Design review of a minibinder against a Myroides DUF7832 domain-containing protein

Target sequence: MVKYDDYEWHHSGDFPIDLEHEKGITHIGFFFTWCAVNDLISEAVLEKYREDITAIKKKRLLGGHFLLDFFEGCLLSEQLSEQGNAFVHEYYDGLGSLEGKFSYLDDYIKTFNLNRPDRAYYLDDCWENYFEIEEVIDHRYQQWIEINGKS

Starting binder sequence: MIKVNEKELTPRQLKIYRAWEGHPLTKKALDYARKLVRKAEENPEKKKEYIDELFRFLAHIGTMLGVVKN

Folding the sequences together gives this model.
Amino acid sequence: MVKYDDYEWHHSGDFPIDLEHEKGITHIGFFFTWCAVNDLISEAVLEKYREDITAIKKKRLLGGHFLLDFFEGCLLSEQLSEQGNAFVHEYYDGLGSLEGKFSYLDDYIKTFNLNRPDRAYYLDDCWENYFEIEEVIDHRYQQWIEINGKS
Amino acid sequence: MIKVNEKELTPRQLKIYRAWEGHPLTKKALDYARKLVRKAEENPEKKKEYIDELFRFLAHIGTMLGVVKN
């Protein structure tokens, strides 16, 4: 099992003193939401949490709330399909085998202009912001498919 | 300081390691990093697992704080 991200990891740095600790979940939850919308959730999680995953796909629940409630705020390999894990491995933190030409964390910071330490965690965990990053992740997923799917 | 075998790091992990050389970790972050190194030393069969988690941690905190840049 691989832990790709943990909202508590972000409290080990210079996390803003005036923010609730769950604000470390926003970027993680958006990525998980995207995975659910794109059918990249593992069968085990789908079977156990079908109502919650359906609620995410119907835009009634953001993925960060789900991860906090059931997975201690962690993004884990057990949550994702084989395809989902392959994409996350290459894209999420840029630590994949392709030298990190792009990463989700960098895209998140750039998309919302969060390139200052005191702003990284201030983004609202809301659907309007999710839809903005969704377009970016969609684009990166297509790029990743073309790199790995070409024949 | 975090003591790792630099020869065993991937190029990306080494880049992250170098990015942190000029930036102090908080006590909490340093304690967590040292725990992972200790687990890697105590469990040779899972060494890669613990070292990968360590650098994933350092990459995430580093990216969010502007210490690590692509």
């Amino acid at each position: 099992m691989v832990k790709y991200d943990d909202y508590e990891w972000h409290h080990s740095g210079d996390f803003p003193i005036d923010l609730e600790h769950e604000k470390g979940i926003t970027h993680i939850g958006f990525f998980f939401t995207w995975c659910a919308v794109n059918d990249l959730i593992s069968e085990a999680v789908l079977e156990k949490y079908r109502e919650d995953i359906t609620a995410i796909k119907k835009k009634r629940l953001l993925g960060g709330h789900f991860l906090l409630d059931f997975f201690e705020g962690c993004l884990l390999s057990e949550q994702l399909s084989e395809q989902g894990n392959a994409f996350v491995h290459e894209y999420y933190d840029g630590l994949g085998s392709l030298e990190g030409k792009f990463s989700y964390l960098d895209d998140y910071i750039k998309t919302f202009n969060l390139n200052r330490p005191d702003r990284a965690y201030y983004l609202d965990d809301c659907w309007e912001n999710y839809f903005e990053i969704e377009e970016v992740i969609d684009h990166r997923y297509q790029q990743w498919i073309e790199i790995n799917g070409k024949s | 300081m975090i003591k790792v075998n630099e020869k065993e790091l991937t190029p990306r992990q080494l880049k992250i390691y170098r990015a942190w050389e000029g930036h102090p970790l908080t006590k909490k972050a340093l304690d967590y990093a040292r725990k992972l190194v200790r687990k890697a030393e105590e469990n040779p069969e899972k060494k890669k697992e613990y070292i990968d988690e360590l650098f994933r941690f350092l990459a995430h905190i580093g990216t969010m704080l502007g210490v690590v840049k692509n």

The starting binder has 70 residues and meets the target mainly through its third helix, with additions from the first two. The site spans the target's N-terminal stretch from Lys3 to Asp14, the region from Tyr92 to Leu95, and a largely hydrophobic patch including Leu105, Ile109 and Tyr121. All structures here are computed, and every change in binding is a prediction rather than a measurement. Mutations are always in the binder, and each mutant is built on and compared with the best design so far.

The first mutant changes Ile16 to Met and Glu53 to Lys, which lie against target Leu95 and Trp9 respectively. It scores below the starting design. Its placement on the target is uncertain, so neither the more flexible methionine nor the reversed charge can be singled out.

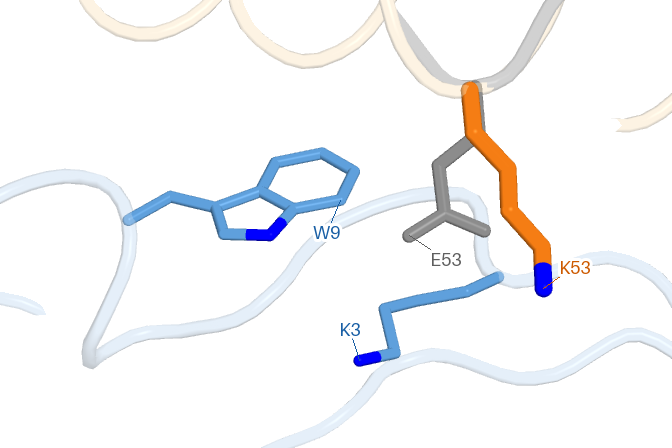
Glu53 to Lys near target Lys3 and Trp9, overlaid on the earlier pose, with the old side chain gray, the new one orange and target residues blue. Throughout, dashed lines are the polar contacts of just the one model drawn; the text counts only contacts that most of the models share.

The next combines Arg12 to Glu, Phe55 to Asp, Arg56 to Glu and His60 to Phe. Arg12, Arg56 and His60 hydrogen-bond to the target backbone at Gly94, Lys3 and Tyr4 respectively, while Phe55 grazes target Leu95. The mutant scores far below the start, with no dependable binding mode. It removes three hydrogen-bond donors and probably brings unwelcome negative charge toward target Asp93.

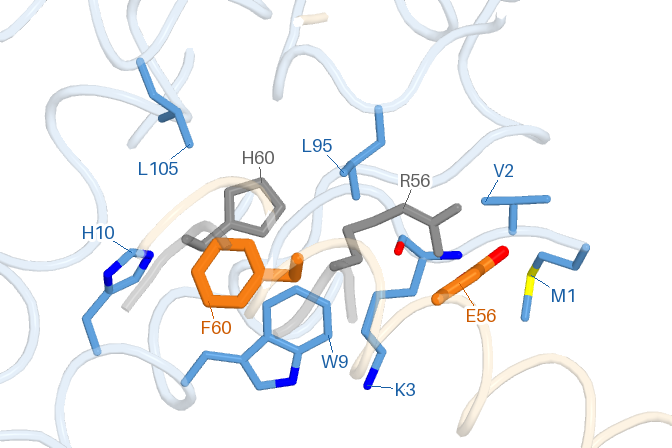
His60 to Phe and Arg56 to Glu, overlaid on the earlier pose near target Lys3, Trp9 and Leu105.

Glu53 to Ala and Phe57 to His alter two residues resting on target Trp9, with Phe57 also reaching target Ser12. This pair scores below the start. The model cannot place it reliably, but a shorter side chain and a more polar ring may cover the tryptophan less well.

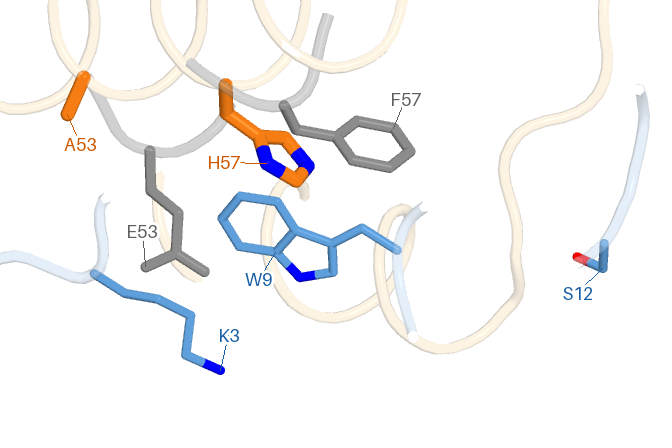
Phe57 to His and Glu53 to Ala beside target Lys3, Trp9 and Ser12.

Thr26 to His comes with Glu49 to Ala. Thr26, in a loop, hydrogen-bonds to the backbone of target Ser12 and touches Gly13, whereas Glu49 only brushes target Met1. The mutant scores about level with the start. His26 hydrogen-bonds to target Asp14 instead, apparently an even trade, and Ala49 has no lasting contact.

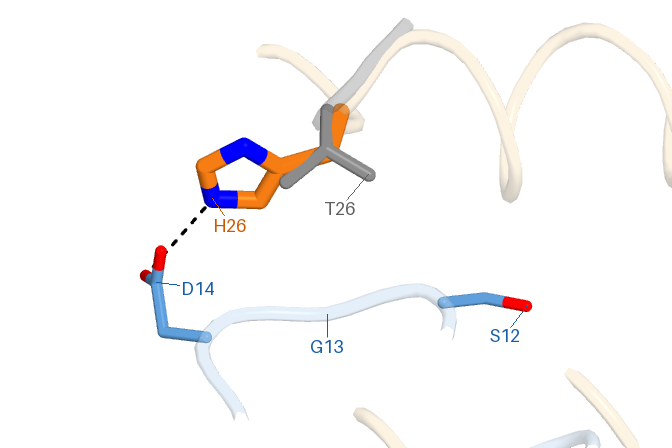
Thr26 to His beside target Ser12, Gly13 and Asp14.

Glu53 to Leu and Arg56 to His both affect contacts with target Trp9, and Arg56 also meets target Lys3 and Tyr4. The result scores below the start, and its pose is unresolved. Histidine may lack arginine's reach and dependable charge, though the leucine could also be responsible.

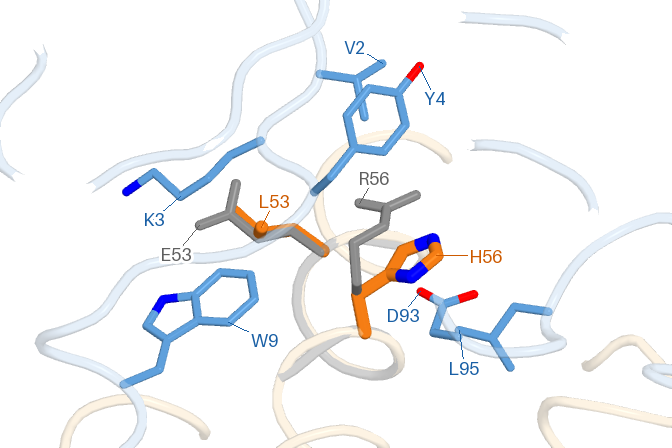
Arg56 to His and Glu53 to Leu, overlaid on the earlier pose near target Tyr4, Trp9 and Asp93.

Lys28 to Arg and Thr63 to Ile replace residues touching target Ser12 and Leu105 respectively. The mutant scores much like the start. Both new side chains keep the same partners, suggesting some latitude at these positions.

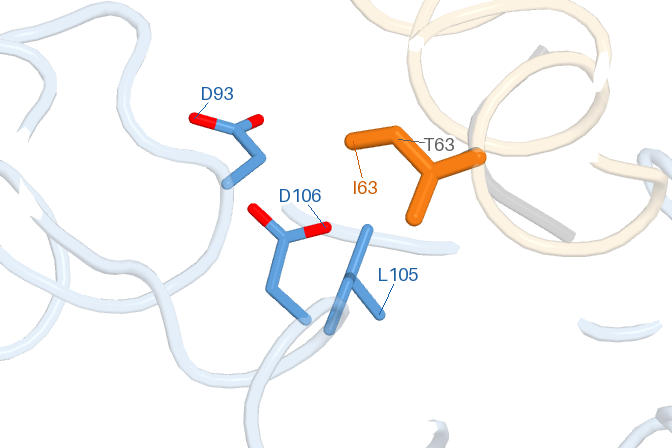
Thr63 to Ile near target Asp93, Leu105 and Asp106.

Ala29 to Leu and Phe57 to Trp enlarge two residues that contact target Ser12, with Phe57 also against target Trp9. This one scores below the start and has no well-defined pose. Two larger groups may crowd the same spot.

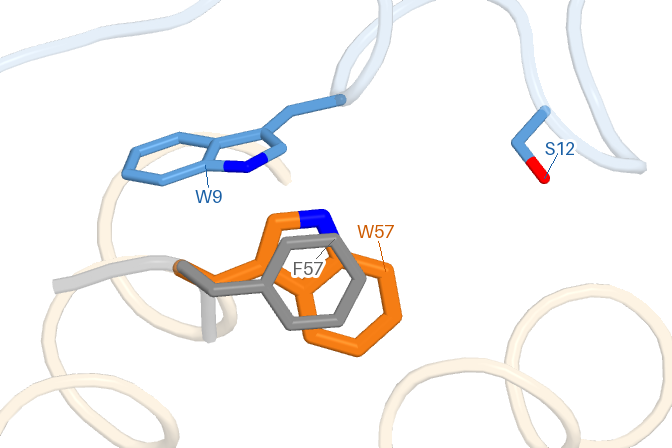
Phe57 to Trp beside target Trp9 and Ser12.

Arg56 to Lys is paired with Ile61 to Leu. Arg56 sits among target Lys3, Tyr4 and Trp9, and Ile61 touches target His10. The mutant scores on a par with the start. Lys56 trades the backbone hydrogen bond for a salt bridge to target Asp93, and Leu61 meets target Gly13. Binder Tyr32 loses its hydrogen bond to target Trp9, and binder Glu53 its contact there. Gains and losses seem to cancel, with a long, positive side chain preserved at 56.

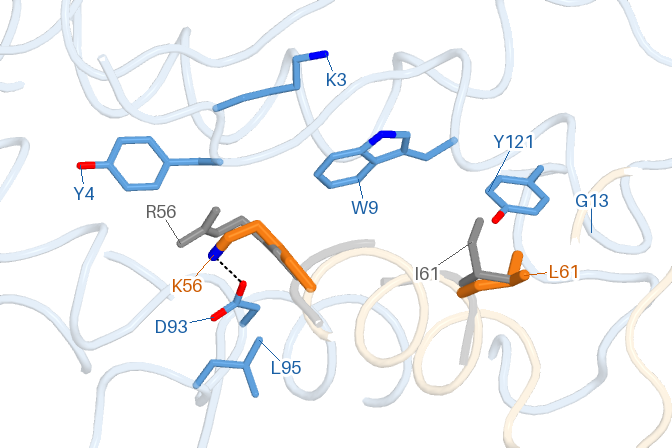
Arg56 to Lys and Ile61 to Leu among target Tyr4, Trp9, Gly13 and Asp93.

Next come Arg12 to Leu, at the contact with target Gly94 and Leu95, and Leu65 to Tyr, at the contact with target Asp14. Again the mutant scores about the same as the start. Leu12 keeps the Leu95 contact without the hydrogen bond, while Tyr65 hydrogen-bonds to the target backbone at His10, Asp14 and Phe15. One may offset the other, but added hydrogen bonds do not guarantee stronger predicted binding.

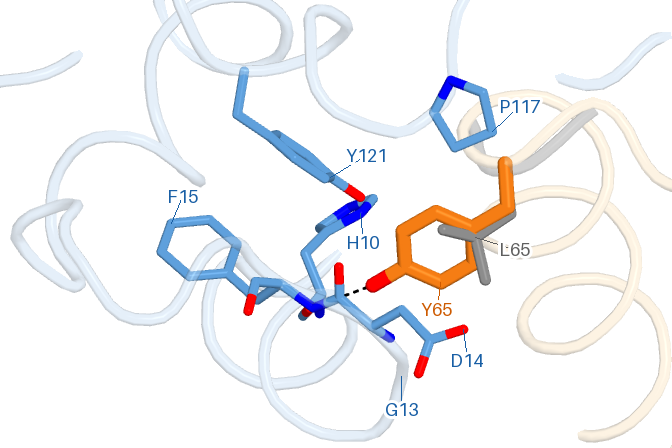
Leu65 to Tyr near target His10, Asp14, Phe15 and Tyr121.

Glu21 to Asp changes a loop residue outside the interface, and His60 to Arg changes a central one that hydrogen-bonds to the backbone of target Tyr4 and touches Asp5, Trp9, Tyr92, Asp93 and Leu105. The mutant scores far above the start and becomes the best design so far. Arg60 keeps the backbone bond and adds a salt bridge to target Asp93. The binder also shifts, letting its His23 hydrogen-bond to target Asp14. Asp21 makes no steady contact, so the new charge pair is the likelier cause, although the mutations are not tested separately.

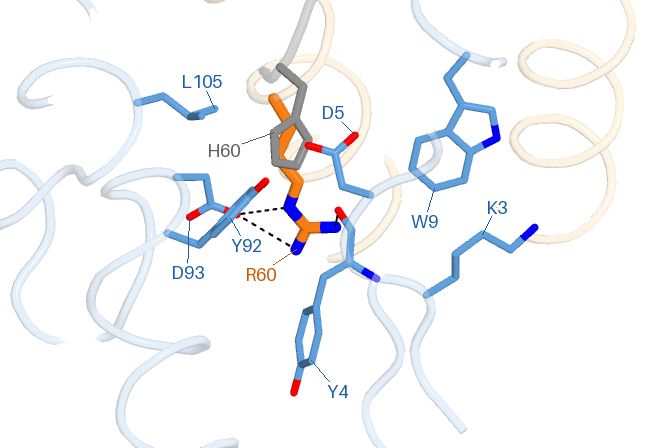
His60 to Arg among target Tyr4, Trp9, Tyr92, Asp93 and Leu105.

Glu8 to Asp, Ala19 to Ser, Trp20 to Tyr and Glu45 to Asp all change residues with no steady target contact. Together they score above the best design so far, and all four are carried forward. The new residues also stay off the target, so their contacts do not explain the gain.

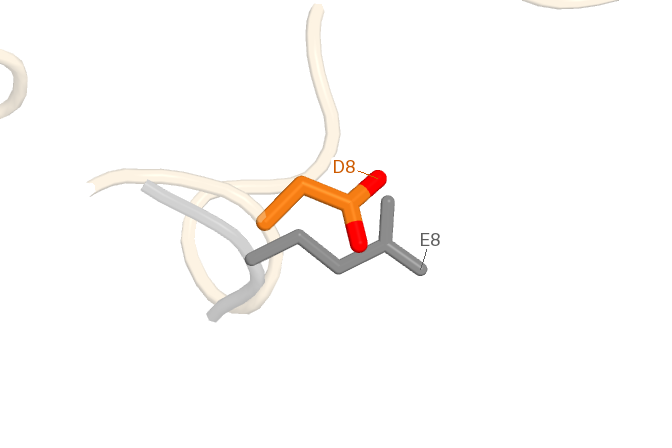
Glu8 to Asp, with no target residue close enough to draw.

Another mutant carries Pro24 to Arg, Phe57 to Ile, Ala59 to Asn and Arg60 to Gln. Pro24 and Ala59 skim target Ser12 and Leu95, Phe57 lies on target Trp9, and Arg60 pairs with target Asp93. It scores far below the best design so far and cannot be positioned with confidence. Neutral glutamine cannot form the salt bridge, a plausible cause alongside the loss of the Phe57 ring.

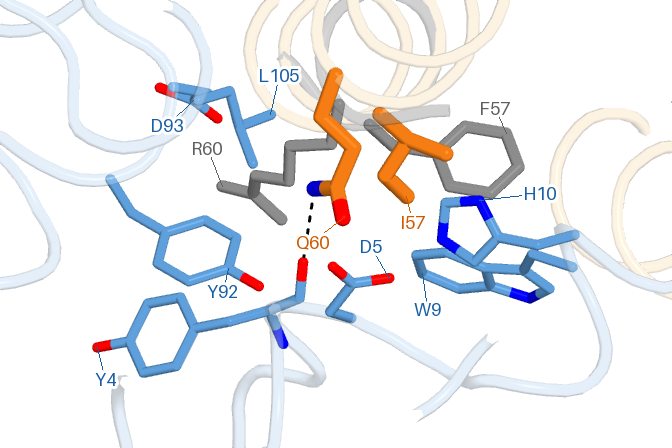
Arg60 to Gln and Phe57 to Ile near target Tyr4, Trp9 and Asp93.

Arg34 to Glu and Lys39 to Leu change second-helix residues that do not steadily touch the target. The pair scores far below the best design so far. Neither replacement reaches the target, and the small contact changes elsewhere do not explain the drop. Losing positive charge might affect the binder's fold or its attraction to this acidic target.

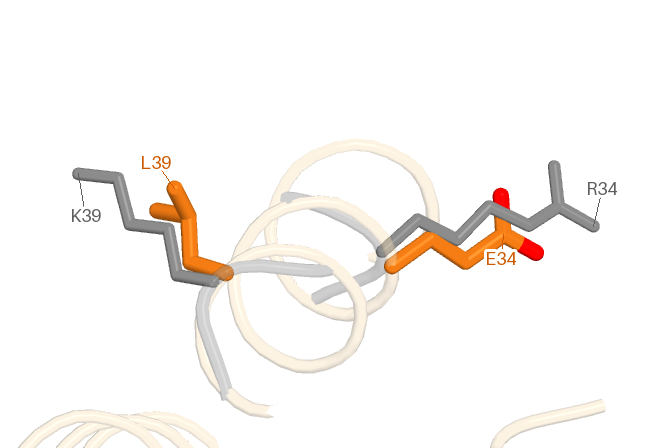
Arg34 to Glu and Lys39 to Leu, with no target residue close enough to draw.

Arg34 to Glu appears again with Gln13 to Asn, another position away from the interface. This mutant also scores far below the best design so far, now without a reliable pose. The shared mutation casts suspicion on Glu34, though it is never tested alone.

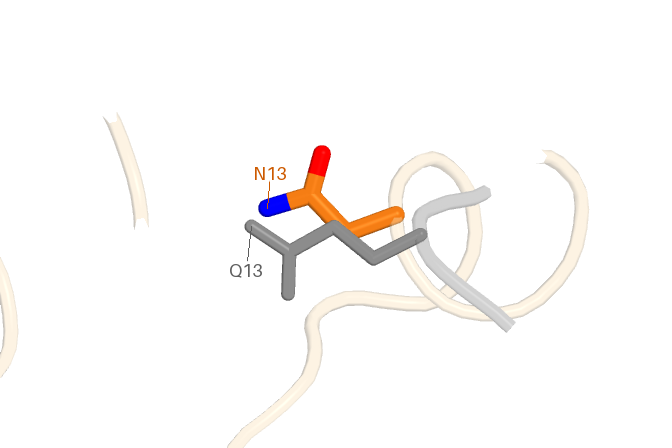
Gln13 to Asn, with no target residue close enough to draw.

Arg12 to Lys and Ile16 to Leu alter the first helix, where Arg12 rests on target Leu95 and Ile16 just reaches it. The mutant scores far below the best design so far, and its placement is unclear. Leucine at 12 was tolerated in an earlier background, while both mutants replacing Ile16 lost ground. That points tentatively to position 16.

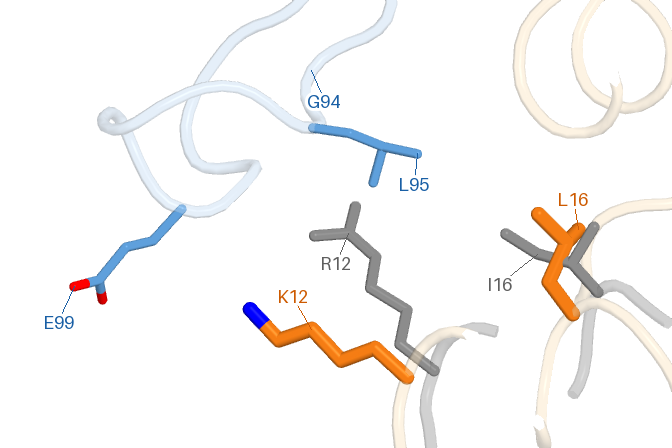
Arg12 to Lys and Ile16 to Leu near target Gly94, Leu95 and Glu99.

Tyr32 to Val accompanies Arg56 to Asn. Tyr32 contacts target Lys3 and Trp9, and Arg56 by now hydrogen-bonds to target His89 and forms a salt bridge with Asp93. The mutant scores below the best design so far. In a shifted pose, Val32 only grazes target Ser12, while Asn56 touches target Trp9 and bonds to the Lys3 backbone. Losing both an aromatic contact and a charge pair probably accounts for the decline.

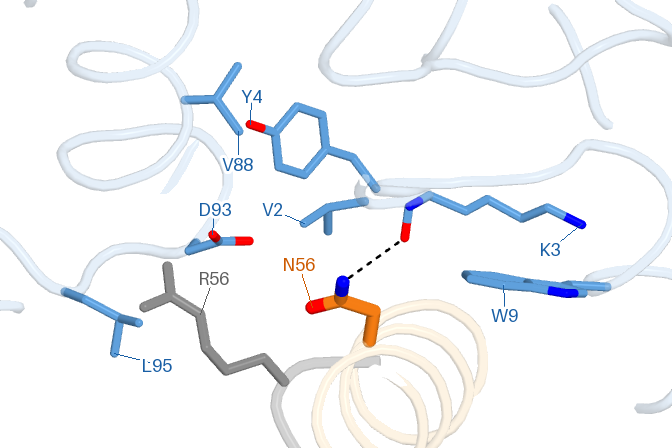
Arg56 to Asn near target Lys3, Trp9 and Asp93.

Arg56 to Asp, Phe57 to Leu, Arg60 to Ile and Gly66 to Val come together. Both arginines pair with target Asp93, Phe57 covers target Trp9, and Gly66 brushes target Pro117. The combination scores far below the best design so far, with no trustworthy pose. Neither salt bridge can survive, and Asp56 would be expected to repel Asp93.

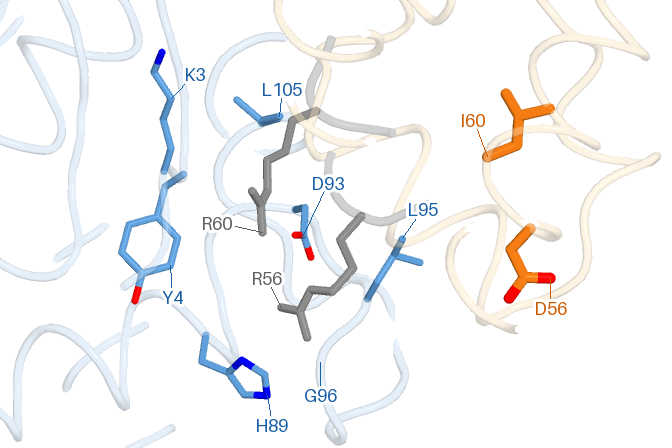
Arg56 to Asp and Arg60 to Ile, overlaid on the earlier pose near target Tyr4, His89 and Asp93.

Ala29 to Ile changes a residue now touching target Trp9, and Asn70 to Met changes the binder's end, which skims target Asp106. This mutant scores above the best design so far and replaces it. Ile29 settles against target Ser12 and Gly13, while Met70 makes only glancing contacts. The pose shifts, so that binder Arg12 and Thr26 hydrogen-bond to the target backbone at Asp93 and Ser12, and binder His23 loses its bond to target Asp14. Ile29 may fill space that alanine left open. The earlier Leu29 mutant differed in shape and also carried Trp57, so it does not rule out added bulk here.

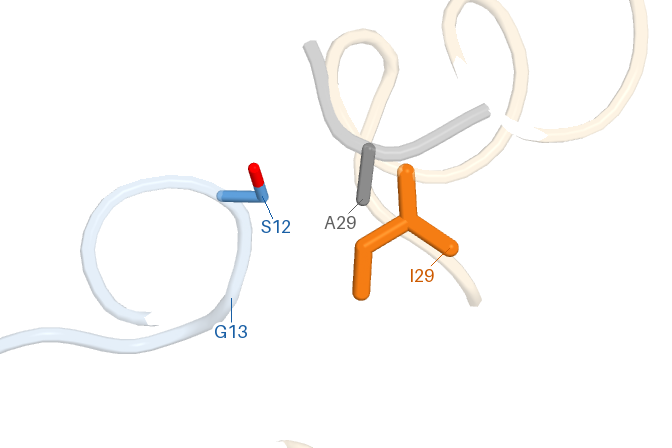
Ala29 to Ile beside target Ser12 and Gly13, with the old binder overlaid on the new pose.

Thr26 to Asn, Tyr32 to Phe, Phe57 to Ala and Met64 to Leu form the next mutant. Thr26 bonds to the backbone of target Ser12, Tyr32 hydrogen-bonds to target Trp9, Phe57 touches both, and Met64 meets target His27, Ile109, Ala120 and Tyr121. It scores below the best design so far. Asn26 still bonds to the backbone and Leu64 keeps most of its partners, but Phe32 lacks the hydrogen bond and Ala57 no longer reaches target Ser12. A looser fit around Trp9 and Ser12 is a plausible reason.

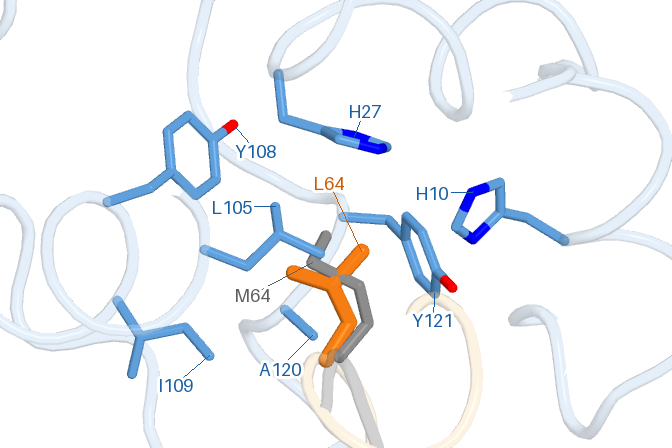
Met64 to Leu among target His27, Tyr108, Ile109 and Tyr121.

The best design overall carries Glu8 to Asp, Ala19 to Ser, Trp20 to Tyr, Glu21 to Asp, Ala29 to Ile, Glu45 to Asp, His60 to Arg and Asn70 to Met. It scores far above the start, and its interface is predicted with confidence.

Final binder sequence: MIKVNEKDLTPRQLKIYRSYDGHPLTKKILDYARKLVRKAEENPDKKKEYIDELFRFLARIGTMLGVVKM

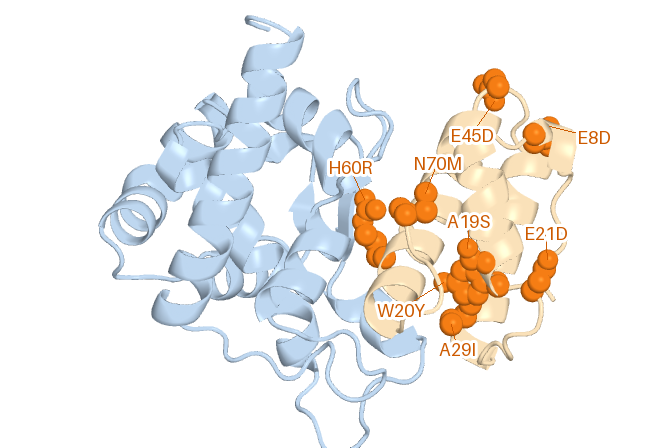
The final complex, with the target pale blue, the binder pale orange and side chains that differ from the start as orange spheres.

Against this target, the predictions favor long, positive side chains facing its Asp93: arginine at binder position 60, which also bonds to the target's Tyr4 backbone, and arginine or possibly lysine at 56. They favor surrounding target Trp9 with binder Tyr32, Phe57 and Glu53, and placing Ile29 and a hydrogen-bonding residue at 26 against target Ser12 and Gly13. Binder Met64 supplies a hydrophobic side chain for the patch around target Ile109 and Tyr121, and binder Arg12 meets the target backbone beside Leu95. Binder positions 28, 61, 63 and 65 appear more forgiving.

The predictions argue against acidic or short residues at 56, uncharged replacements at 60, and replacing Phe57, Glu53 or Ile16. They also disfavor glutamate at 34, despite its lack of target contact. Because every mutant combines mutations, each of these preferences remains an inference.